Designing a minibinder against a bacterial GTP pyrophosphokinase

The starting design was a helical minibinder of 73 residues, lying with its third and fourth helices against a largely helical face of a bacterial GTP pyrophosphokinase. All structures and outcomes here were computed, and none was tested by experiment.

Target sequence: MSTLERAIVIAAETHEGQLDKADAPYVLHPLRMMLSLSTSDERITAVLHDVVEDCGVSLEMLRAEGFSEQVLEAIDSVTRRVDESYEEFVLRAASNPIGRRVKLADLRDNSDLSRIAHPTAHDYDRIEKYHRAMDTICALEGSDGS

Starting binder sequence: SLALAIAAMTDDEFFEYFAGDDDAFDAGFVKRPLRLMRRAASKLDTDEEKEALVDFFMERLEKLEEKYRRERQ

The predicted pose of the binder on its target:
Amino acid sequence: MSTLERAIVIAAETHEGQLDKADAPYVLHPLRMMLSLSTSDERITAVLHDVVEDCGVSLEMLRAEGFSEQVLEAIDSVTRRVDESYEEFVLRAASNPIGRRVKLADLRDNSDLSRIAHPTAHDYDRIEKYHRAMDTICALEGSDGS
Amino acid sequence: SLALAIAAMTDDEFFEYFAGDDDAFDAGFVKRPLRLMRRAASKLDTDEEKEALVDFFMERLEKLEEKYRRERQ
Repeated sequence: MSTLERAIVIAAETHEGQLDKADAPYVLHPLRMMLSLSTSDERITAVLHDVVEDCGVSLEMLRAEGFSEQVLEAIDSVTRRVDESYEEFVLRAASNPIGRRVKLADLRDNSDLSRIAHPTAHDYDRIEKYHRAMDTICALEGSDGS
Repeated sequence: SLALAIAAMTDDEFFEYFAGDDDAFDAGFVKRPLRLMRRAASKLDTDEEKEALVDFFMERLEKLEEKYRRERQ
């Protein structure tokens, strides 16, 4: 079974050269998410959550690395699909217990204005969308988690 | 051991060792400390110890990012 530190190295290698909107290394985003989470499966899922969508890494490649089916299902739950609306994606991510936690961490990190020196109207509109998504996920967690 | 040597580094020693005098906070910077972290973690016995080492490295990388952003503003 693969490890958190292996997942971190994979993310660092696959996101190499990628920058965020503030020109810092993109890989720091999934690493900050990982620090906010507590279980190994949540942390591994957070670290790898964008390598499938952004970097051409397949779930089969991650299976070959030895990541569990539970982790692979969670990564899939937070990887947006073609022709899926944003609202449909949020609901699907929320349906996976690990994916729900990772998606909340993702939304929180993307909503952090302190890393944006001069926020635009577009930035505020995007963050409002993220807050609505977080509200949706939290409402679902209260209705079915017991 | 490697894990003990790393744990003894101050923040400044960590920064100097990985960043040096170059523009340390480019997209490739993070790869070197994370590879060292993986090598050190592989010699630990428990998942708890490995995760503590991972958390230690990530806290230092966050401090470097914060310093970088302040200096660029």

On the binder's third helix, Leu34 and Met37 rested against target Ile8, while Lys31 and Arg35 formed salt bridges with target Glu16 and Glu13. On the fourth helix, binder Met58 lay against target Leu31, Met34 and Leu35. Binder Asp55 paired with target Arg43, and binder Glu65 with target Arg32.

Each step made one or more swaps in the template, meaning the best design so far, and was judged against it.

The first step changed Phe18 to Glu, Phe25 to Gly, Glu62 to Leu and Glu71 to Ala, and predicted binding was improved. Binder Glu62 had touched target Arg32; leucine kept that contact and added target Leu28, plausibly a better match for a nonpolar neighbour. Binder Gly25 gave up the phenylalanine's contacts with target Ala24 and Pro25, and positions 18 and 71 stayed off the interface. Elsewhere, binder Glu51 gained a salt bridge with target Arg43, while binder Arg35 lost its bridge to target Glu13. No single swap could be credited, and all four entered the template.

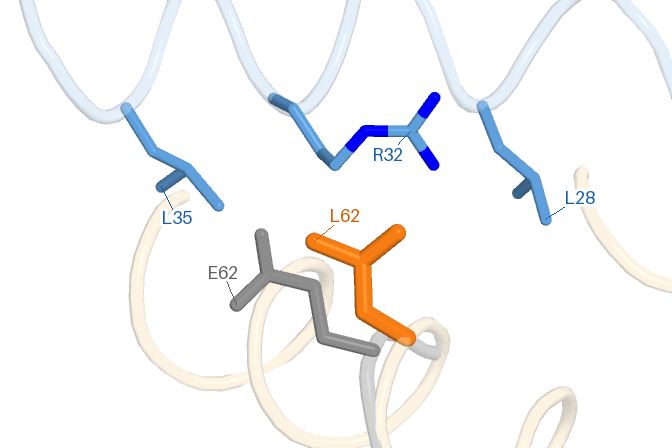
Glu62 to Leu beside target Leu28, Arg32 and Leu35, with the old side chain gray, the new one orange and target residues blue. Here and below, any dashes link polar atoms that lie close in one sampled model; the text follows the consensus of the predictions, so the two can differ.

Changing Arg60 to Gly gave a far poorer predicted binder. The arginine had no lasting contact with the target, yet the variant could not be placed with confidence. Glycine makes a helix more flexible, so it may have unsettled the fourth helix, which carried much of the interface. The template was kept.

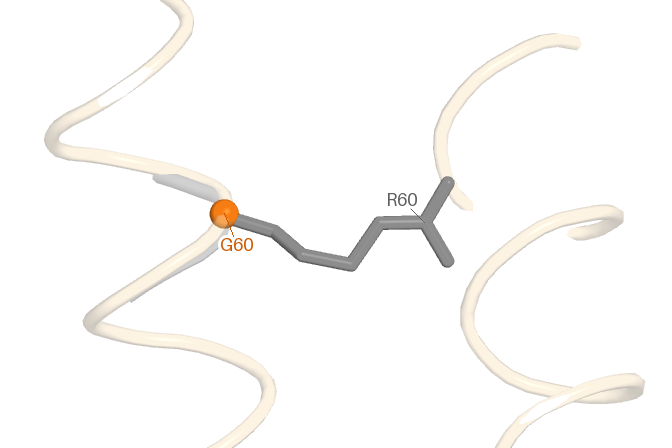
Arg60 to Gly, with no target residue near enough to draw.

Next came Leu2 to Glu with Pro33 to Phe, a pair that scored below the template. Neither position engaged the target before or after. Binder Ala27 lost touch with target Glu16, and binder Val54 with target Glu5, but the contacts did not reveal which swap was responsible or how. The pair was set aside.

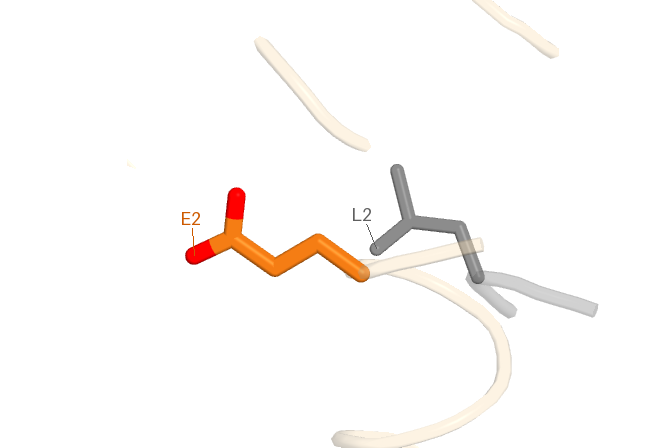
Leu2 to Glu, with no target residue within drawing range.

With Gly25 to Ile and Leu34 to Val, the design outperformed the template in silico. Binder Leu34 had touched target Ile8, whereas valine met Ile8, Val9 and Ala12. The shorter side chain may have nestled more closely into this small nonpolar patch. In the binder's loop, Ile25 only grazed target Pro25, as the glycine had grazed target Glu16. Their separate effects were unknown, and both swaps were carried forward.

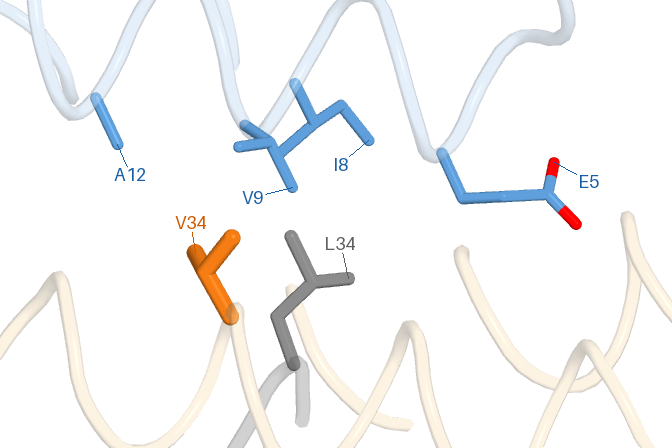
Leu34 to Val among target Glu5, Ile8, Val9 and Ala12.

Met37 to Ile, made alone, reduced predicted binding. The methionine had lain against target Glu5 and Ile8, and isoleucine held neither, although binder Arg69 picked up target Arg115. Both side chains are nonpolar, so shape was the likely cause: isoleucine branches near the backbone and lacks methionine's flexible reach. Methionine stayed.

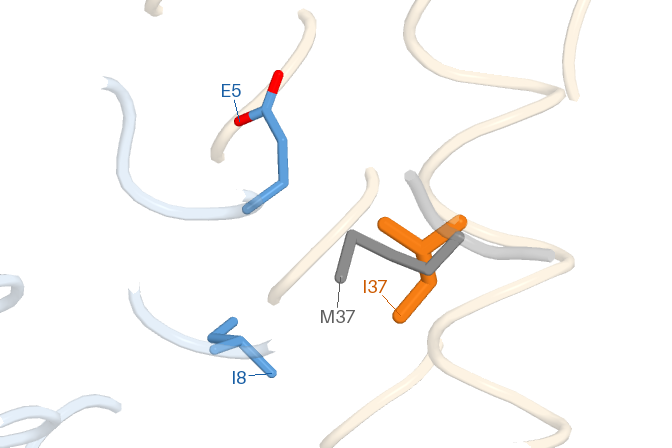
Met37 to Ile next to target Glu5 and Ile8.

The combination of Val54 to Ile and Glu65 to Pro underperformed in silico. Binder Ile54 added target Glu5 and Met34 to the valine's contact with Leu4. However, Pro65 lost the glutamate's contact with target Leu28, and binder Glu51 lost a hydrogen bond to target Ser40. Proline cannot donate a backbone hydrogen bond and tends to kink a helix, making it the likelier culprit. Neither swap was kept.

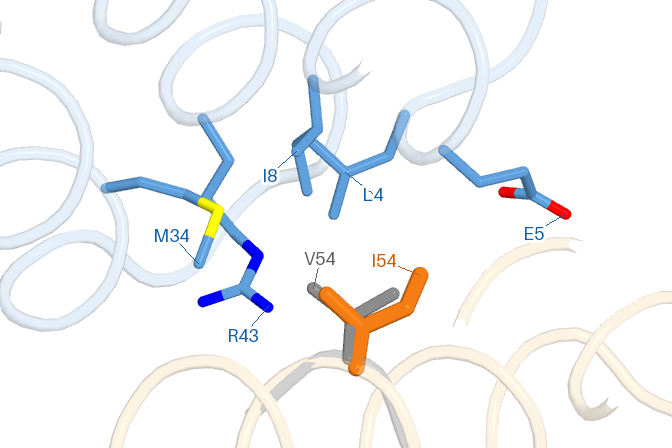
Val54 to Ile with target Leu4, Glu5, Ile8, Met34 and Arg43.

Leu2 to Glu was then tried by itself, and the variant was predicted to bind better. Position 2 still lay away from the target, but contacts appeared elsewhere: binder Ile25 with target Pro25, binder Glu65 with target Ala24, and binder Arg69 with target Arg115. Glutamate often stabilizes the beginning of a helix, which might explain an indirect benefit. Its earlier showing had involved a partner swap and a different template. Glu2 was adopted.

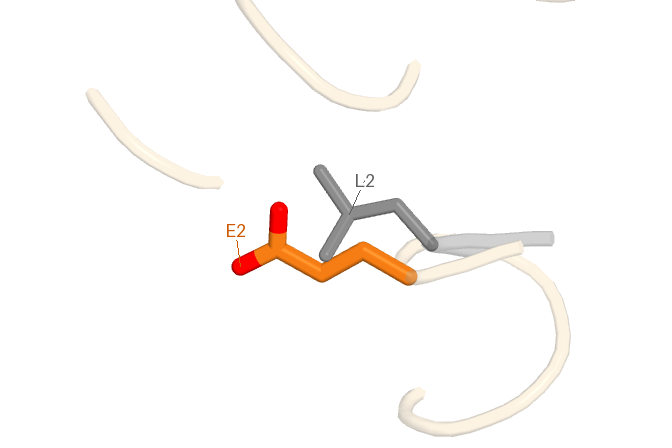
Leu2 to Glu, with no target residue close enough to appear.

Met37 to Gly together with Asp55 to Asn scored far below the template, and no reliable binding arrangement emerged. Glycine removed the side chain that had reached target Glu5 and Ile8. Asparagine kept the size of binder Asp55 but removed the charge behind its salt bridge with target Arg43. Either loss could have mattered, and both swaps were discarded.

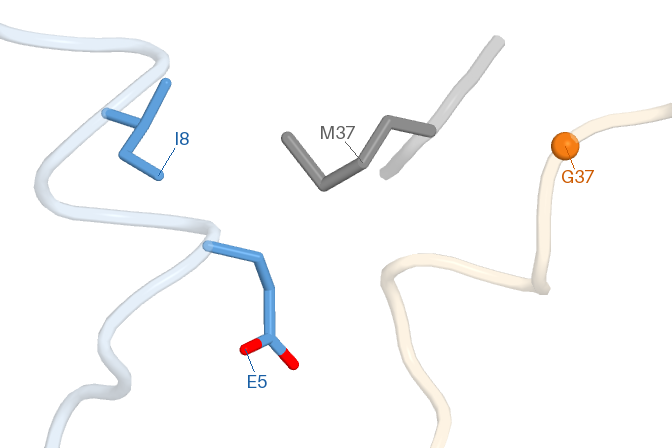
Met37 to Gly near target Glu5 and Ile8, with the variant laid onto the earlier design's pose.

The next step made Arg38 to Glu, Lys50 to Glu, Glu51 to Arg and Leu61 to Lys, and predicted binding was greatly reduced. The variant's position on the target was uncertain, but the old contacts suggested reasons. Binder positions 38 and 50 would have brought negative charge near target Glu5, and Arg51 would have faced target Arg43, the glutamate's former partner. Binder Lys61 would have put a charge against nonpolar target Leu28. The template stood.

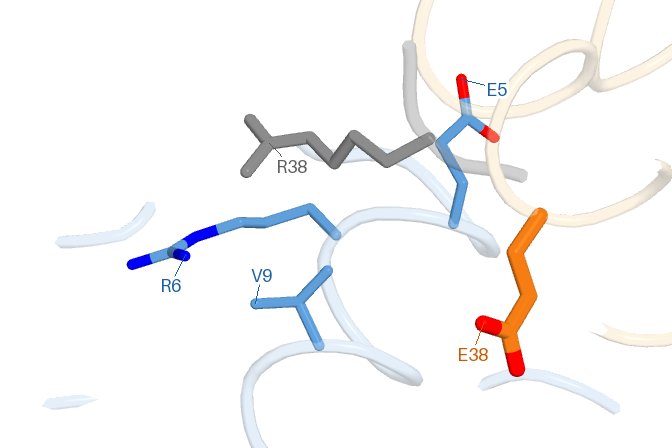
Arg38 to Glu near target Glu5, Arg6 and Val9, with the variant overlaid on the earlier design's pose.

A variant with Lys50 to Gln, Glu51 to Asp, Leu62 to Ile and Gln73 to Val was predicted to bind far worse. Binder Asp51, shorter than glutamate, only brushed target Leu4 and Arg43, losing the salt bridge and the hydrogen bond to target Ser40. Binder Ile62 kept target Arg32 but traded Leu28 for Leu31, and the whole binder shifted. Positions 50 and 73 had made only faint contact to begin with. Even conservative swaps could evidently disturb the fit in combination, and none was retained.

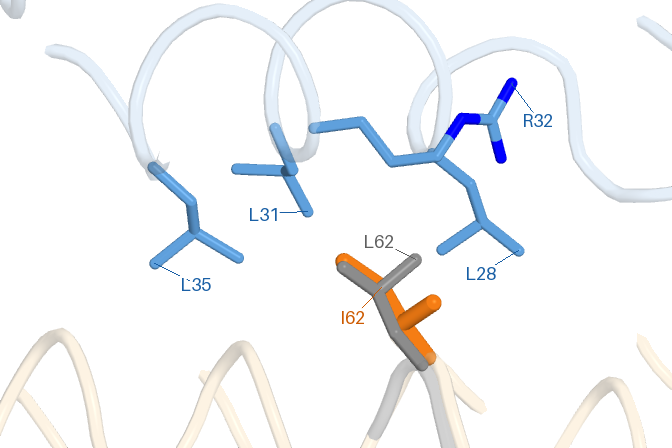
Leu62 to Ile with target Leu28, Leu31, Arg32 and Leu35.

On its own, Met37 to His produced a much poorer predicted binder, with no dependable placement on the target. A rigid, polar ring probably could not follow methionine's path alongside target Glu5 and Ile8. The swap was dropped.

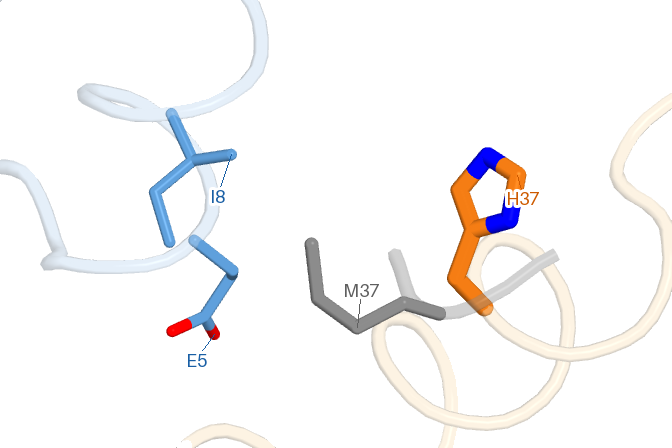
Met37 to His near target Glu5 and Ile8, shown on the earlier design's pose.

Lys31 to His with Met37 to Trp also fell far below the template in silico. Binder His31 lost the lysine's salt bridge with target Glu16. Binder Trp37 still touched target Glu5 and Ile8, but binder Val34 came away from target Val9, binder Met58 from target Ile8, and binder Glu51 lost its bridge to target Arg43. The bulky ring may have propped the interface open, and a new salt bridge from binder Arg38 to target Glu5 did not compensate. The template remained.

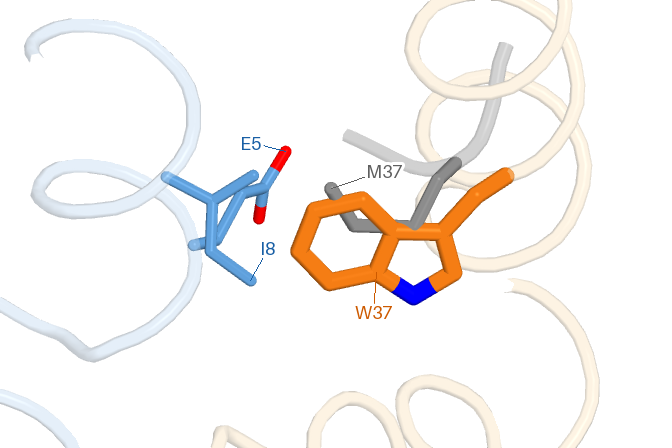
Met37 to Trp beside target Glu5 and Ile8.

After Val34 to Tyr and Asp55 to Trp, predicted binding was sharply reduced, and the complex could not be modelled with confidence. Tyrosine was probably too large for the valine's place against target Ile8 and Val9, while tryptophan could not supply the aspartate's salt bridge to target Arg43. Both were rejected.

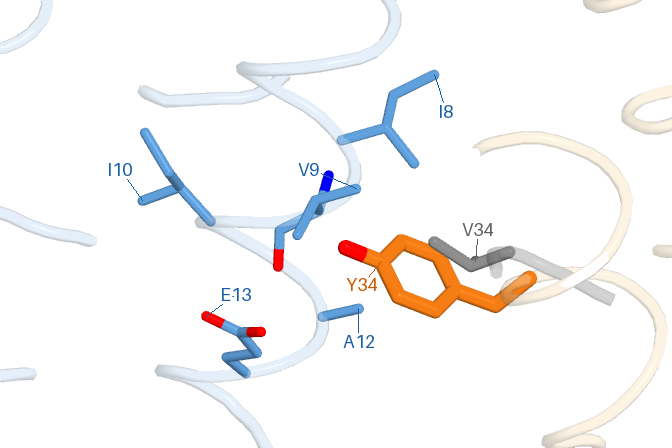
Val34 to Tyr near target Ile8, Val9, Ala12 and Glu13, superimposed on the earlier design's pose.

Pro33 to Phe returned alongside Arg38 to Lys, and this design scored above the template. Binder Arg38 had touched target Glu5 and Val9, with its charge close to that of target Arg6. Lysine lay against all three, apparently without the same unfavourable approach of charges. Binder Arg35 regained its salt bridge with target Glu13, though binder Val30 left target Val27 and binder Glu51 lost its bond to target Ser40. Phe33 made no steady contact and had appeared in a poorer variant earlier, so its contribution was unclear. Both swaps joined the template.

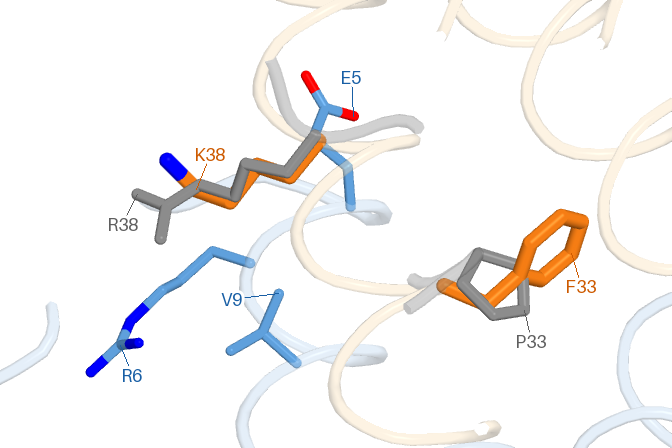
Arg38 to Lys and Pro33 to Phe, with target Glu5, Arg6 and Val9.

Glu51 to Pro with Asp55 to Leu underperformed by a wide margin in silico. Both binder acids had formed salt bridges with target Arg43. Proline lost contact altogether, while leucine lay against target Met34, Leu35 and Arg43. The added nonpolar contact seemingly could not make up for leaving the arginine without its acidic partners, and proline may also have strained the helix. The acids were kept.

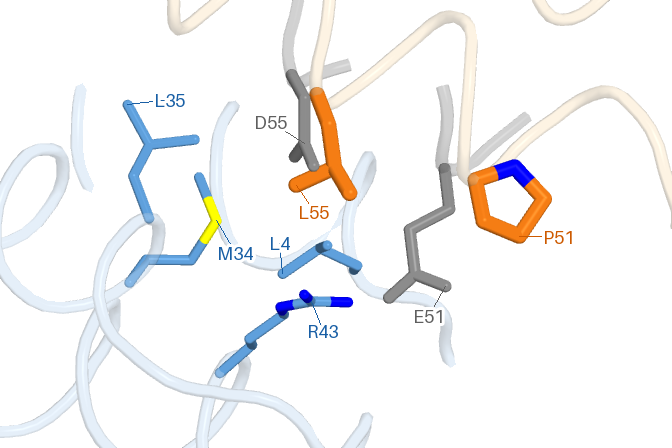
Asp55 to Leu and Glu51 to Pro, with target Leu4, Met34, Leu35 and Arg43.

The swaps Glu59 to Lys and Arg69 to Val gave a design predicted to bind much worse. Binder Lys59 touched target Leu35 just as the glutamate had. Valine, however, lost both the arginine's hydrogen bond to the backbone of target Ser114 and its contact with target Arg115. Binder Arg72 also let go of the backbone of target Ala22. Loss of anchoring at the helix end was a plausible cause, though the charge reversal could have contributed. The template was unchanged.

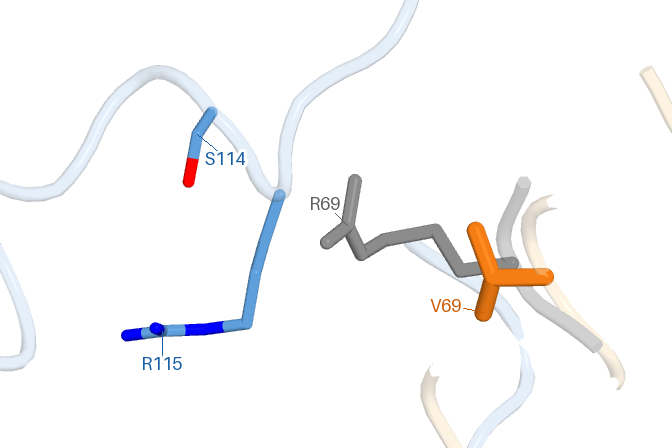
Arg69 to Val near target Ser114 and Arg115.

Leu62 to Lys alone scored far below the template, leaving the binding position in doubt. The leucine had sat against target Leu28 and Arg32. Lysine would have placed a positive charge beside both a nonpolar side chain and another positive charge, probably a poor match for each. Leucine was retained.

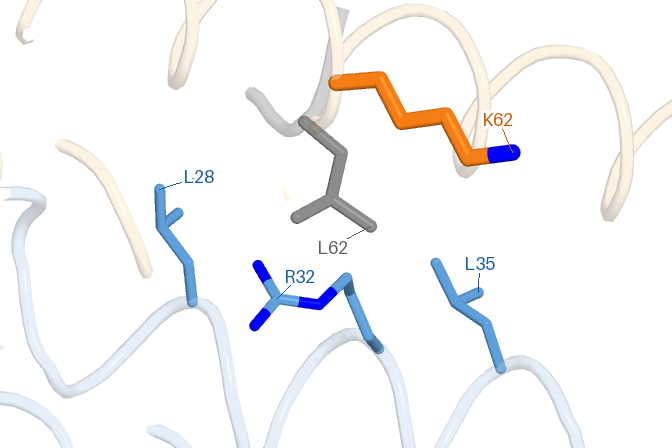
Leu62 to Lys with target Leu28, Arg32 and Leu35.

When Glu65 to Ile was tried, predicted binding was heavily reduced, and no trustworthy pose was found. The glutamate had touched target Ala24 and Leu28, so a nonpolar replacement might have seemed reasonable. Isoleucine, like proline before it, is bulky near the backbone and uncharged, and may have suited neither the space nor nearby target Arg32. The swap was not kept.

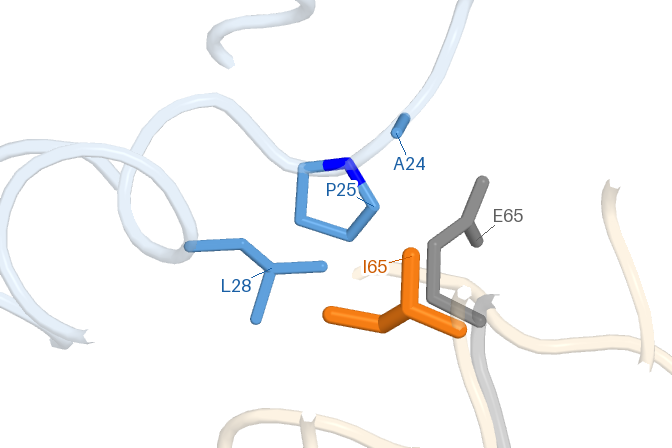
Glu65 to Ile near target Ala24, Pro25 and Leu28, placed on the earlier design's pose.

The best design overall was the template formed by Pro33 to Phe and Arg38 to Lys, which also carried Glu2, Glu18, Ile25, Val34, Leu62 and Ala71. It was a far better predicted binder than the start, with a confidently modelled interface.

Final binder sequence: SEALAIAAMTDDEFFEYEAGDDDAIDAGFVKRFVRLMKRAASKLDTDEEKEALVDFFMERLLKLEEKYRRARQ

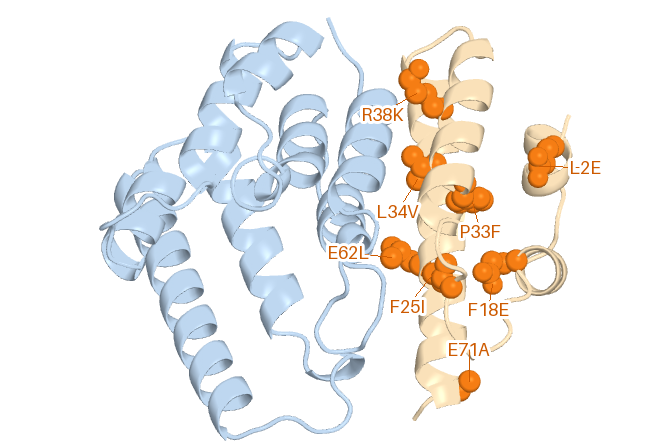
The whole final complex, with the target pale blue, the binder pale orange and side chains that differ from the start as orange spheres.

Against this target, the predictions favored a closely fitted nonpolar centre. On the binder's third helix, that meant a small side chain at 34 for target Ile8, Val9 and Ala12, and a flexible methionine at 37, where no replacement tried did as well. On the fourth, the best design set Val54 against target Leu4, Met58 against target Ile8, Leu31, Met34 and Leu35, and leucines at 61 and 62 against target Leu28.

Around that centre, the predictions favored matched charges and long polar side chains, although most were varied only in combination. Binder Glu51 and Asp55 paired with target Arg43, binder Lys31 and Arg35 with target Glu16 and Glu13, and binder Arg69 and Arg72 reached the target's backbone. Lysine was the preferred residue at binder position 38, and glutamate at 65. The changes to avoid, on this computed evidence, were rings at 34 or 37, positive charge at 62, loss of the acids facing target Arg43, and glycine or proline within the fourth helix, even at a position away from the target.